# Side-chain variants of a minibinder against the exodeoxyribonuclease VII small subunit

A tyrosine stands out among the leucines and alanines that line a long helical face of the target, the exodeoxyribonuclease VII small subunit from Synechococcales. A minibinder of 91 residues is modelled against this face. All structures and changes in binding described here come from computation, and none has been measured.

Target sequence: MADSKPKRKAKAAGGNASPEPQWLQEVELLSYRDAQTALELTLAHLQSSELEVEEMAGLYRRAEAYANRCERVLETVEQEVIEWSA

Starting binder sequence: VAAARRGRRLTSAERRRLLEELAREIRAAARRGERPSERVGEALLDLFEEDEERPEDFSPEQREMRKEVLFNFVKLEMTMRIKRRAERVLQ

Structure prediction before any mutation:
Amino acid sequence: MADSKPKRKAKAAGGNASPEPQWLQEVELLSYRDAQTALELTLAHLQSSELEVEEMAGLYRRAEAYANRCERVLETVEQEVIEWSA
Amino acid sequence: VAAARRGRRLTSAERRRLLEELAREIRAAARRGERPSERVGEALLDLFEEDEERPEDFSPEQREMRKEVLFNFVKLEMTMRIKRRAERVLQ
Repeated sequence: MADSKPKRKAKAAGGNASPEPQWLQEVELLSYRDAQTALELTLAHLQSSELEVEEMAGLYRRAEAYANRCERVLETVEQEVIEWSA
Repeated sequence: VAAARRGRRLTSAERRRLLEELAREIRAAARRGERPSERVGEALLDLFEEDEERPEDFSPEQREMRKEVLFNFVKLEMTMRIKRRAERVLQ
């Protein structure tokens, strides 16, 4: 609860410590292809001309979540390949 | 280098130069197939915090430049993270 938030701490804490909102839980259900598509749609939204600063920060966090999901799916495939080779 | 300047304001000319430098750094990383440096992300974060604190310091043109830099940064960063991981899995 000592919530001192240096900029670097805030960046690191944003990735790890907080309870996850529901939309992040729904991201974990996405297939690789669906997460990739969601990432591309989020990038297209970032390009739109009518975004406020808070909206841009939110879209960045969504893009990061979709990219993290893609990487987690790839980690699962990598782990399966390792087990196969055993 | 832009990482630690919370109390110091950039002039309009300095901000434009920074945005142009960040755009060049992102393009250079894209040509090499690499993720942009952490410095680019930190500089963008600092610019967003300045805008929230002193929105009058940003012209519409500078906000448009920052938006383009942000878009290209996010696209490159996320695309290269995924591509690099996929290449490791397929080796």

The binder's third helix supplies most of the starting interface. Its Val74 and Met78 meet that tyrosine, target Tyr60, while its Arg81 and Arg85 reach target glutamates farther along. Every mutation below is in the binder, and each variant is compared with the parent, meaning the best design up to that point.

Variant 1. With tyrosine in place of Arg85, predicted binding is down. In the parent, the arginine lies against target Leu74 and Glu75 and forms a salt bridge with target Glu78. The variant has no reliable modelled placement, so its contacts are unknown. Tyrosine both removes a charge and introduces a rigid ring, and this comparison cannot separate the two effects. The parent is kept.

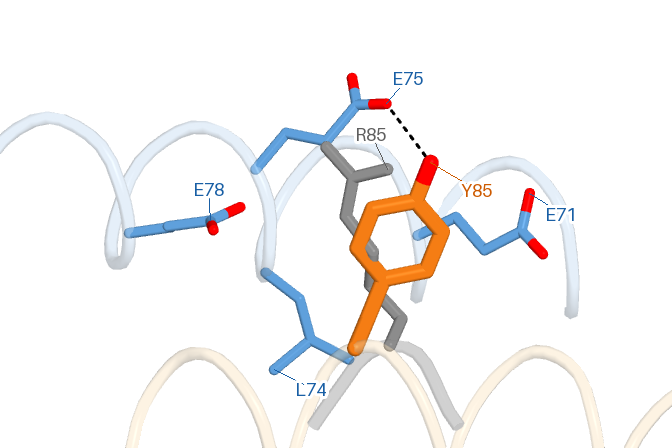
Tyrosine in place of binder Arg85 near target Glu71, Leu74, Glu75 and Glu78, with the old side chain gray, the new one orange and the target's residues blue. Each close-up shows one of several predicted models, with close polar atoms joined by dashes; the discussion ignores those that don't recur across predictions.

Variant 2. Aspartate in place of Lys75 is predicted to do little to binding. Both side chains rest against target Leu43, although the binder shifts its position. Tolerance of a charge reversal suggests that the lysine's positive charge contributes little here, as is reasonable beside an uncharged leucine. The mutation is not carried forward.

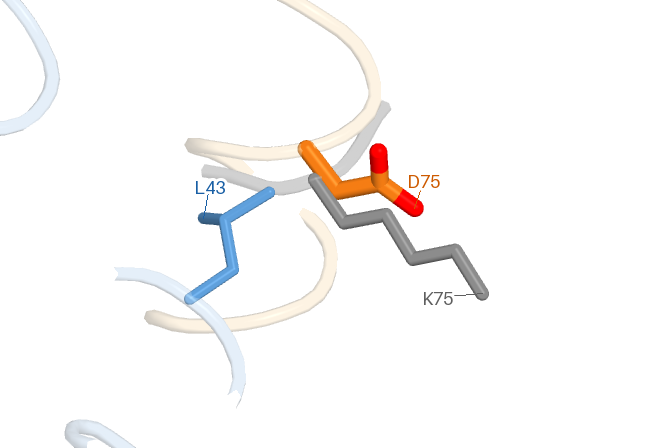
Aspartate in place of binder Lys75, beside target Leu43.

Variant 3. Tryptophan in place of Arg6, together with histidine in place of Ile82, appears to impair modelled binding. Binder Arg6 lies in a loop and only grazes target Arg8, whereas binder Ile82 sits among target Tyr32, Ala67 and Cys70. No dependable complex emerges for the variant. A polar imidazole may suit that largely nonpolar patch poorly, but the tryptophan could also contribute. Both mutations are dropped.

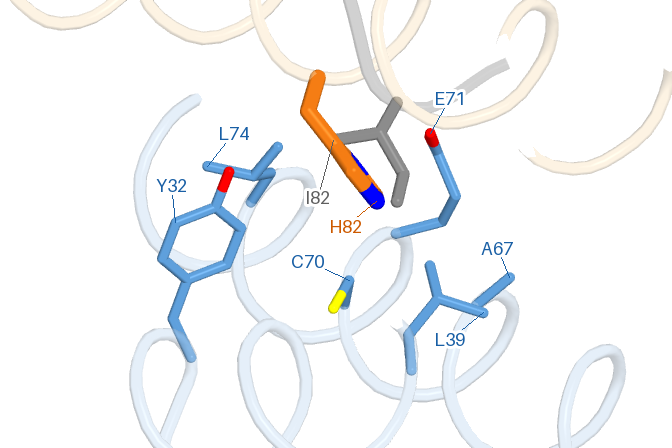
Histidine in place of binder Ile82, with target residues including Tyr32, Ala67 and Cys70.

Variant 4. Putting methionine in place of Ile82 loosens the parent's predicted grip on the target. The variant's placement is uncertain, leaving no way to tell whether the contacts with target Tyr32, Ala67 and Cys70 survive. Methionine is nonpolar, like isoleucine, but longer, unbranched and more flexible. Since it is the only mutation, the likely lesson is that this patch selects for shape as well as hydrophobicity. Isoleucine stays.

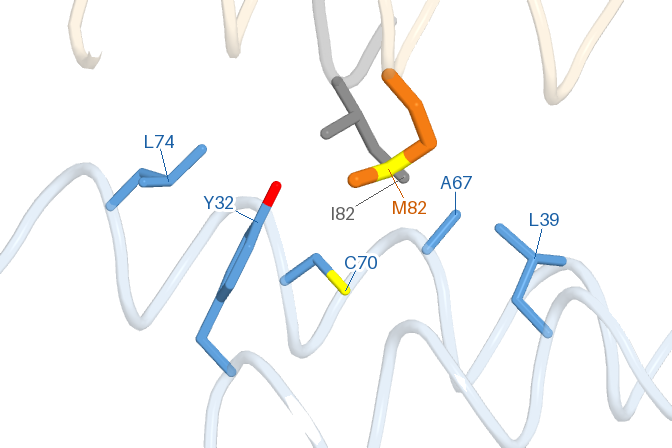
Methionine in place of binder Ile82, among target Tyr32, Leu39, Ala67, Cys70 and Leu74.

Variant 5. For glycine in place of Arg6 and arginine in place of Phe71, the computed verdict is roughly neutral for binding. The glycine makes no lasting target contact. The parent's phenylalanine lies against target Leu43 and Gln47; the new arginine keeps the glutamine contact, reaches target Met56 and hydrogen bonds to the backbone of target Leu46 and Ser48. Binder Lys67 also gains a hydrogen bond to the backbone of target Leu51, and binder Met78 reaches target Ala63. These additions may offset the loss of the ring. Neither mutation is retained.

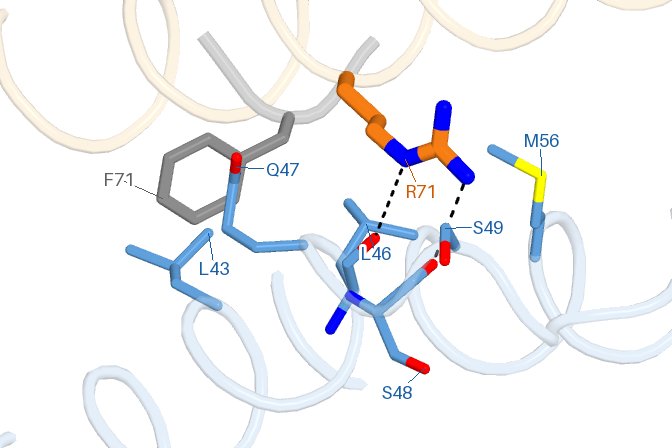
Arginine in place of binder Phe71, with target Leu43, Leu46, Gln47, Ser48, Ser49 and Met56.

Variant 6. The prediction for isoleucine in place of Phe71 is that binding falls. The variant cannot be positioned with confidence, so any explanation rests on the parent, where a broad ring covers target Leu43 and Gln47. Isoleucine is shorter and branches close to the backbone. It probably cannot span the same surface, and its side chain has none of arginine's hydrogen bonding to compensate. The parent stands.

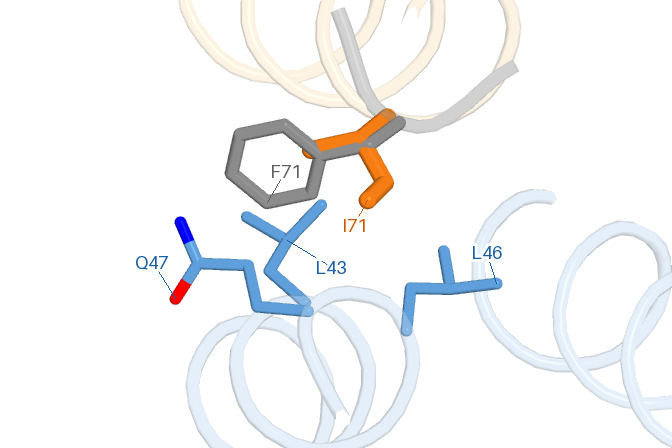
Isoleucine in place of binder Phe71, facing target Leu43, Leu46 and Gln47.

Variant 7. Glycine in place of Arg6, combined with tyrosine in place of Arg81, is predicted to reduce binding. Binder Arg81 hydrogen bonds to target Asn68 and forms a salt bridge with target Glu71, a pairing that neutral tyrosine cannot reproduce. The new contacts are unresolved. Because the glycine also occurs in the neutral variant 5, suspicion falls on the tyrosine, although it is not tested alone. The pair is set aside.

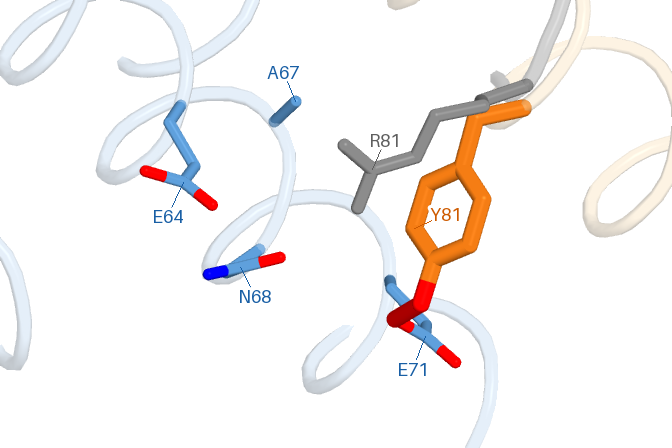
Tyrosine in place of binder Arg81, near target Glu64, Ala67, Asn68 and Glu71.

Variant 8. Arginine in place of Phe71, with valine in place of Ile82, appears to weaken computed binding. The model settles on no trustworthy arrangement. The arginine is tolerated in variant 5, which points tentatively to the valine: it keeps isoleucine's branching but is a carbon smaller, and may leave a gap beside target Tyr32, Ala67 and Cys70. The parent is unchanged.

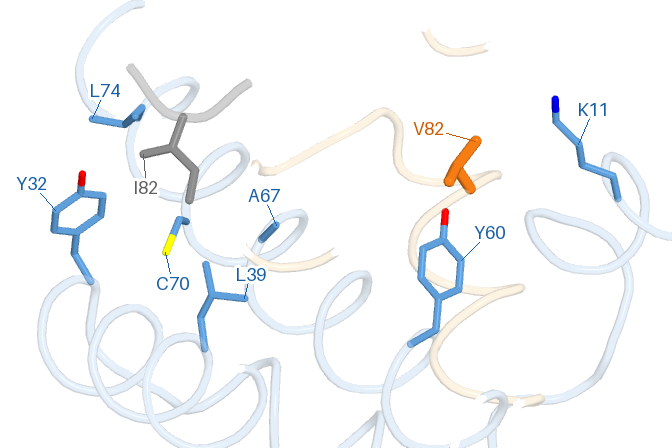
Valine in place of binder Ile82, with the variant laid onto the parent's pose near target Tyr32, Ala67 and Cys70.

Variant 9. Introducing asparagine in place of Glu49 and methionine in place of Phe71 loosens the predicted hold on the target. Binder Glu49, on the second helix, has no persistent target partner, and the variant yields no credible complex. Exchanging a flat ring for a flexible chain beside target Leu43 and Gln47 is the more direct explanation, but an effect of asparagine on the binder's own helix remains possible. Neither is kept.

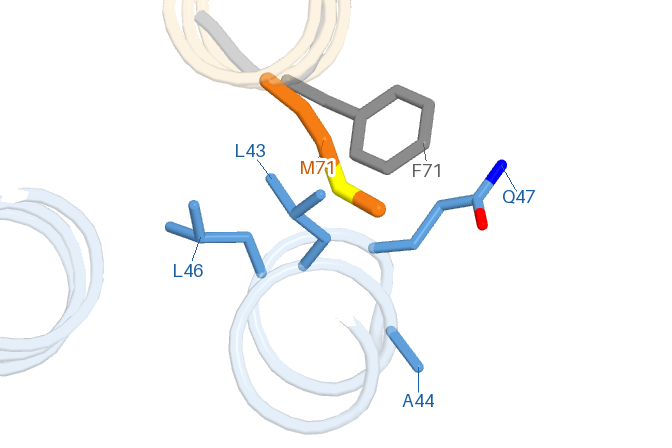
Methionine in place of binder Phe71, superimposed on the parent's pose beside target Leu43, Ala44, Leu46 and Gln47.

Variant 10. For aspartate in place of Glu49 and alanine in place of Ile82, the predicted verdict is destabilizing for binding. Of the original residues, only the isoleucine has steady target contacts, and the variant's geometry is uncertain. Alanine's methyl group would probably fill little of the space beside target Tyr32, Ala67 and Cys70. This agrees with the earlier replacements there, though aspartate, a poorer helix former than glutamate, may share the blame. Both are discarded.

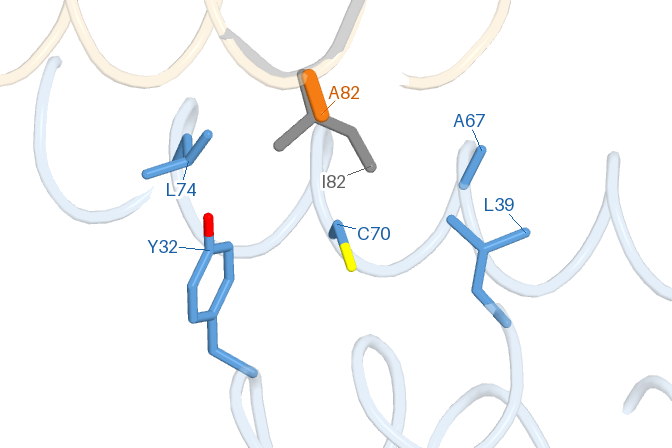
Alanine in place of binder Ile82, overlaid on the parent's pose with target Tyr32, Leu39, Ala67, Cys70 and Leu74.

Variant 11. With alanine in place of Asp51, predicted binding is sharply up. The contacts do not explain the gain: either residue only brushes target Val53 from the second helix, and binder Arg85 loses its contact with target Glu75. Alanine may help by favoring the helix, or by removing a carboxylate that is costly to strip of water near a nonpolar valine. This variant becomes the parent.

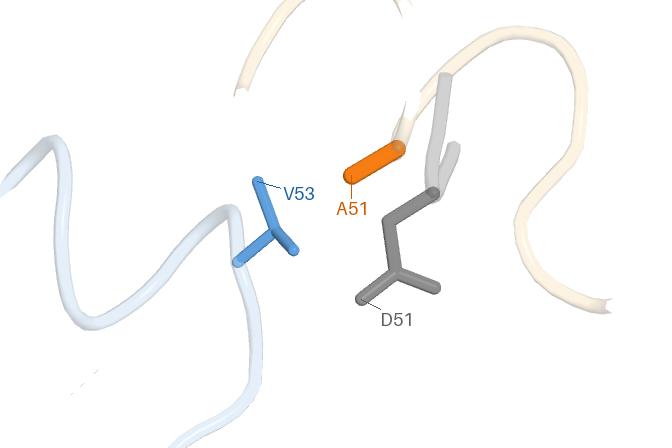
Alanine in place of binder Asp51, next to target Val53.

Variant 12. Leucine in place of Phe48, together with alanine in place of Arg85, is predicted to enhance binding. The leucine keeps target Met56 as a partner but gives up target Val53. The alanine still meets target Leu74, without the former salt bridge to target Glu78. Meanwhile, binder Ala51 settles against target Val53, and binder Leu45 and Phe73 both reach target Tyr60. Smaller side chains may let the helices seat more closely, though neither mutation can be credited separately. Both pass into the new parent.

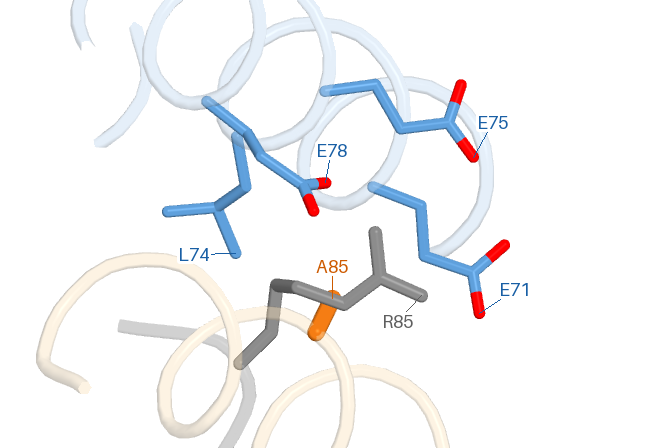
Alanine in place of binder Arg85, near target Glu71, Leu74, Glu75 and Glu78.

Variant 13. Leucine in place of both Asp46 and Phe71 appears to impair modelled binding severely. Binder position 46 has no steady target contact before or after. At binder position 71, phenylalanine spans target Leu43, Leu46 and Gln47, whereas leucine fails to reach the first of these. Binder Leu48 also parts from target Met56. Reduced nonpolar coverage is a plausible cause, although an indirect effect of losing the aspartate cannot be excluded. The parent is kept.

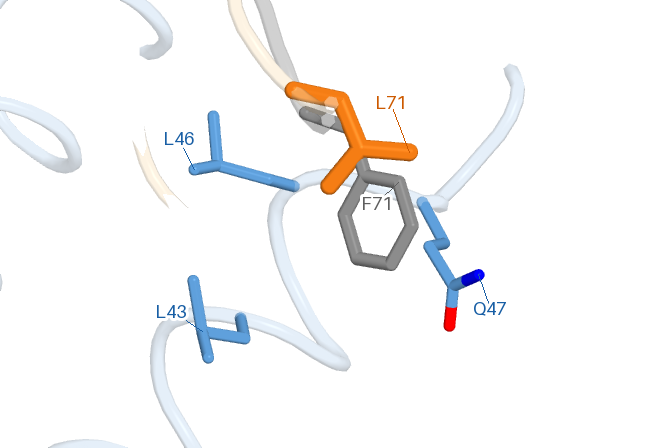
Leucine in place of binder Phe71, facing target Leu43, Leu46 and Gln47.

Variant 14. Grafting isoleucine onto the parent in place of both Leu48 and Leu70 improves its predicted grip. Binder residue 48 switches from target Met56 to target Tyr60, while binder residue 70 keeps target Met56 and releases target Leu46. Binder Arg66 now leans against target Val53. Leucine and isoleucine are isomers, so the gain presumably comes from shape, with the share of each mutation unknown. Both are carried forward.

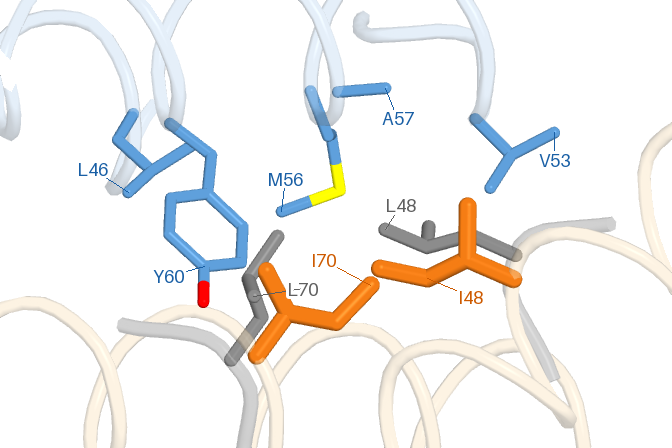
Isoleucine in place of binder Leu48 and Leu70, with target Leu46, Val53, Met56, Ala57 and Tyr60.

Variant 15. For lysine in place of Glu52 and isoleucine in place of Lys67, the computed verdict is strongly destabilizing for binding. In the parent, binder Glu52 touches target Glu54, while binder Lys67 lies along target Met56 and hydrogen bonds to the backbone of target Ser48 and Ser49. The variant has no well-defined docking. Isoleucine's side chain cannot bond to that loop, which may account for the loss, but the charge reversal could matter too. Neither is adopted.

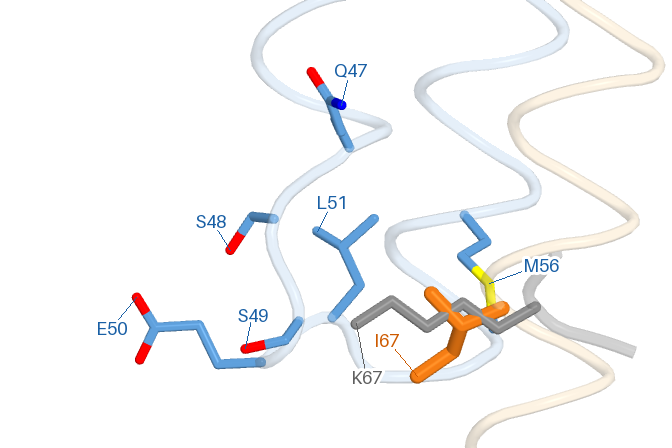
Isoleucine in place of binder Lys67, near target Gln47, Ser48, Ser49, Glu50, Leu51 and Met56.

Variant 16. With methionine in place of Arg66 and lysine in place of Val89, predicted binding drops steeply. Binder residue 66 moves from target Val53 to target Met56. The lysine retains valine's contacts with target Leu74 and Val77 and hydrogen bonds to that leucine's backbone, but loses target Glu78. Binder Ile48, Lys67 and Ile70 gain target Ala57, Leu51 and Leu46, respectively. However, binder Met78 leaves target Tyr60 and Ala63, and binder Glu52 leaves target Glu54. The losses at the center may outweigh the gains, and the parent stands.

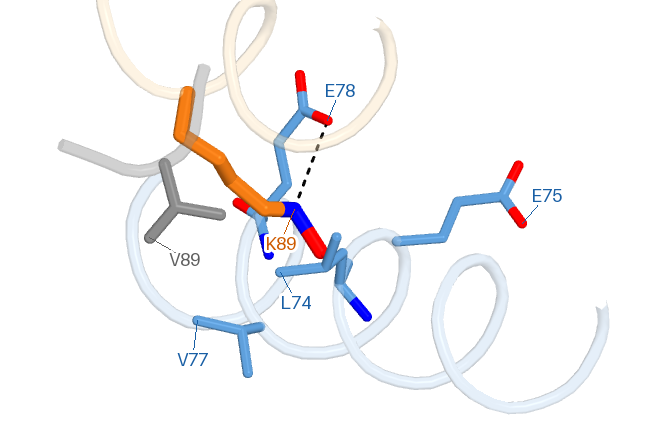
Lysine in place of binder Val89, beside target Leu74, Glu75, Val77 and Glu78.

Variant 17. Tyrosine in place of both Phe71 and Arg81 is predicted to reduce binding greatly. No reliable structure shows where the new rings go. The first mutation adds a hydroxyl near target Leu43 and Leu46, where it might lack a partner. The second removes the arginine that engages target Asn68 and Glu71, as in variant 7. Either or both could be responsible, and both are dropped.

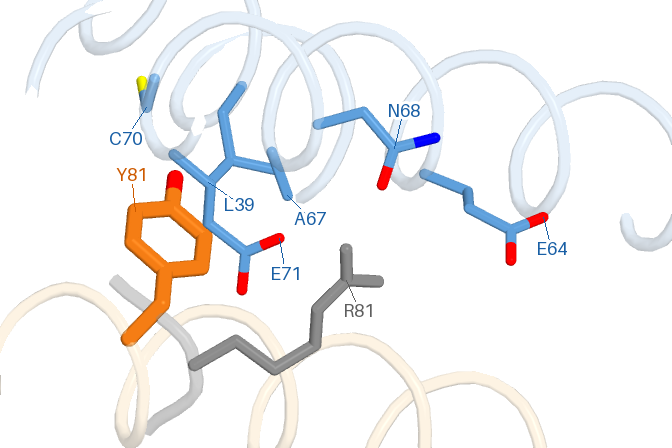
Tyrosine in place of binder Arg81, laid onto the parent's pose near target Glu64, Ala67, Asn68 and Glu71.

Variant 18. Asparagine in place of Arg88 appears to have almost no effect on computed binding. The arginine forms a salt bridge with target Glu78, which the shorter asparagine scarcely reaches. An ion pair at the edge of an interface often contributes little because water competes for both charges, and that may be the case here. Arginine remains in the parent.

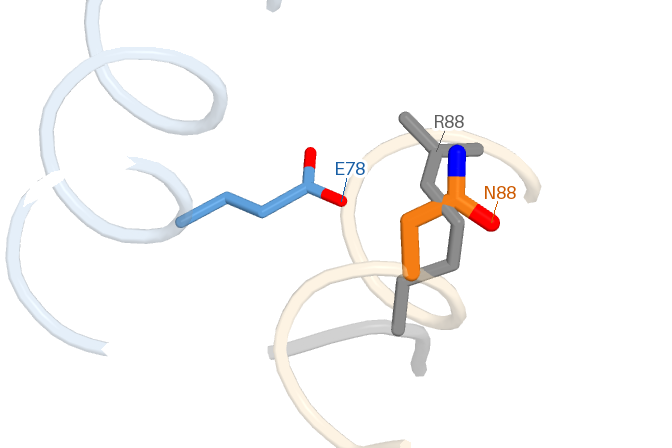
Asparagine in place of binder Arg88, opposite target Glu78.

Variant 19. Introducing isoleucine in place of Val74 and histidine in place of Arg88 greatly loosens the predicted grip. The isoleucine still meets target Leu46 and Tyr60, and the histidine trades the salt bridge with target Glu78 for a hydrogen bond and close contact. Elsewhere, binder Leu45, Glu52 and Val89 lose target Tyr60, Glu54 and Val77, respectively. Since binder position 88 tolerates asparagine, one reasonable inference is that isoleucine's extra carbon wedges the helices apart, though no variant isolates it. Neither mutation is kept.

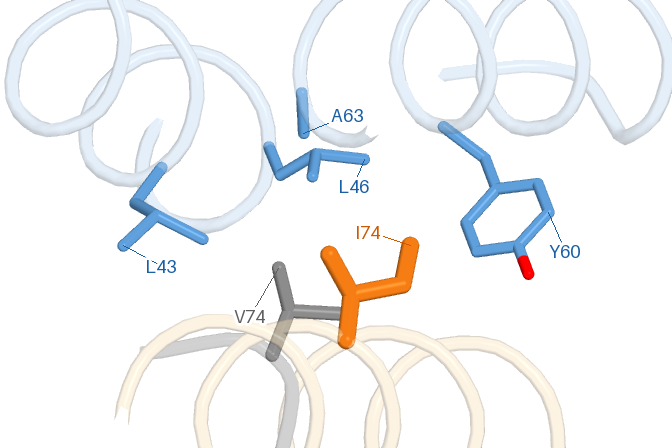
Isoleucine in place of binder Val74, among target Leu43, Leu46, Tyr60 and Ala63.

The best design overall is variant 14, which has a confidently modelled interface and is predicted to bind far better than the start. It carries isoleucine in place of Phe48 and Leu70, and alanine in place of Asp51 and Arg85.

Final binder sequence: VAAARRGRRLTSAERRRLLEELAREIRAAARRGERPSERVGEALLDLIEEAEERPEDFSPEQREMRKEVIFNFVKLEMTMRIKRAAERVLQ

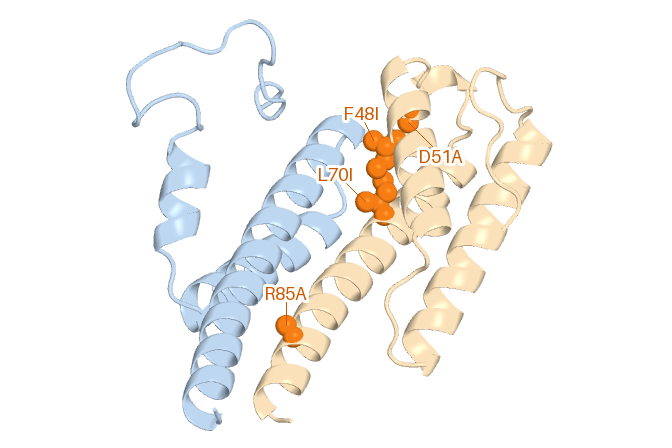
The whole final complex, with the target pale blue, the binder pale orange and the side chains that differ from the start as orange spheres.

For this target, the predictions favor a closely fitted nonpolar stripe. Binder Leu45, Ile48, Phe73, Val74 and Met78 gather around target Tyr60, and binder Ile70 meets target Met56. Binder Phe71 covers target Leu43, Leu46 and Gln47, and arginine is its only replacement found in a variant that holds level. Binder Ile82 fits against target Ala67 and Cys70, with binder Val89 continuing the stripe to target Leu74 and Val77. Small side chains suit the margins: alanine at binder position 51 is the clearest single gain, and alanine at 85 is favored as part of a pair.

The favored design also keeps long, positively charged side chains at binder positions 67 and 81, the first for the backbone of the target's serine loop and the second for target Asn68 and Glu71. Charge seems to matter less at binder positions 75 and 88. On the binder, the predictions argue against aspartate at 51, isoleucine at 71 and methionine at 82. With less certainty, because the evidence comes from paired mutations, they also discourage other replacements at 82, leucine, methionine or tyrosine at 71, extra bulk at 74, lysine at 89, and removal of the positive charge at 67 or 81.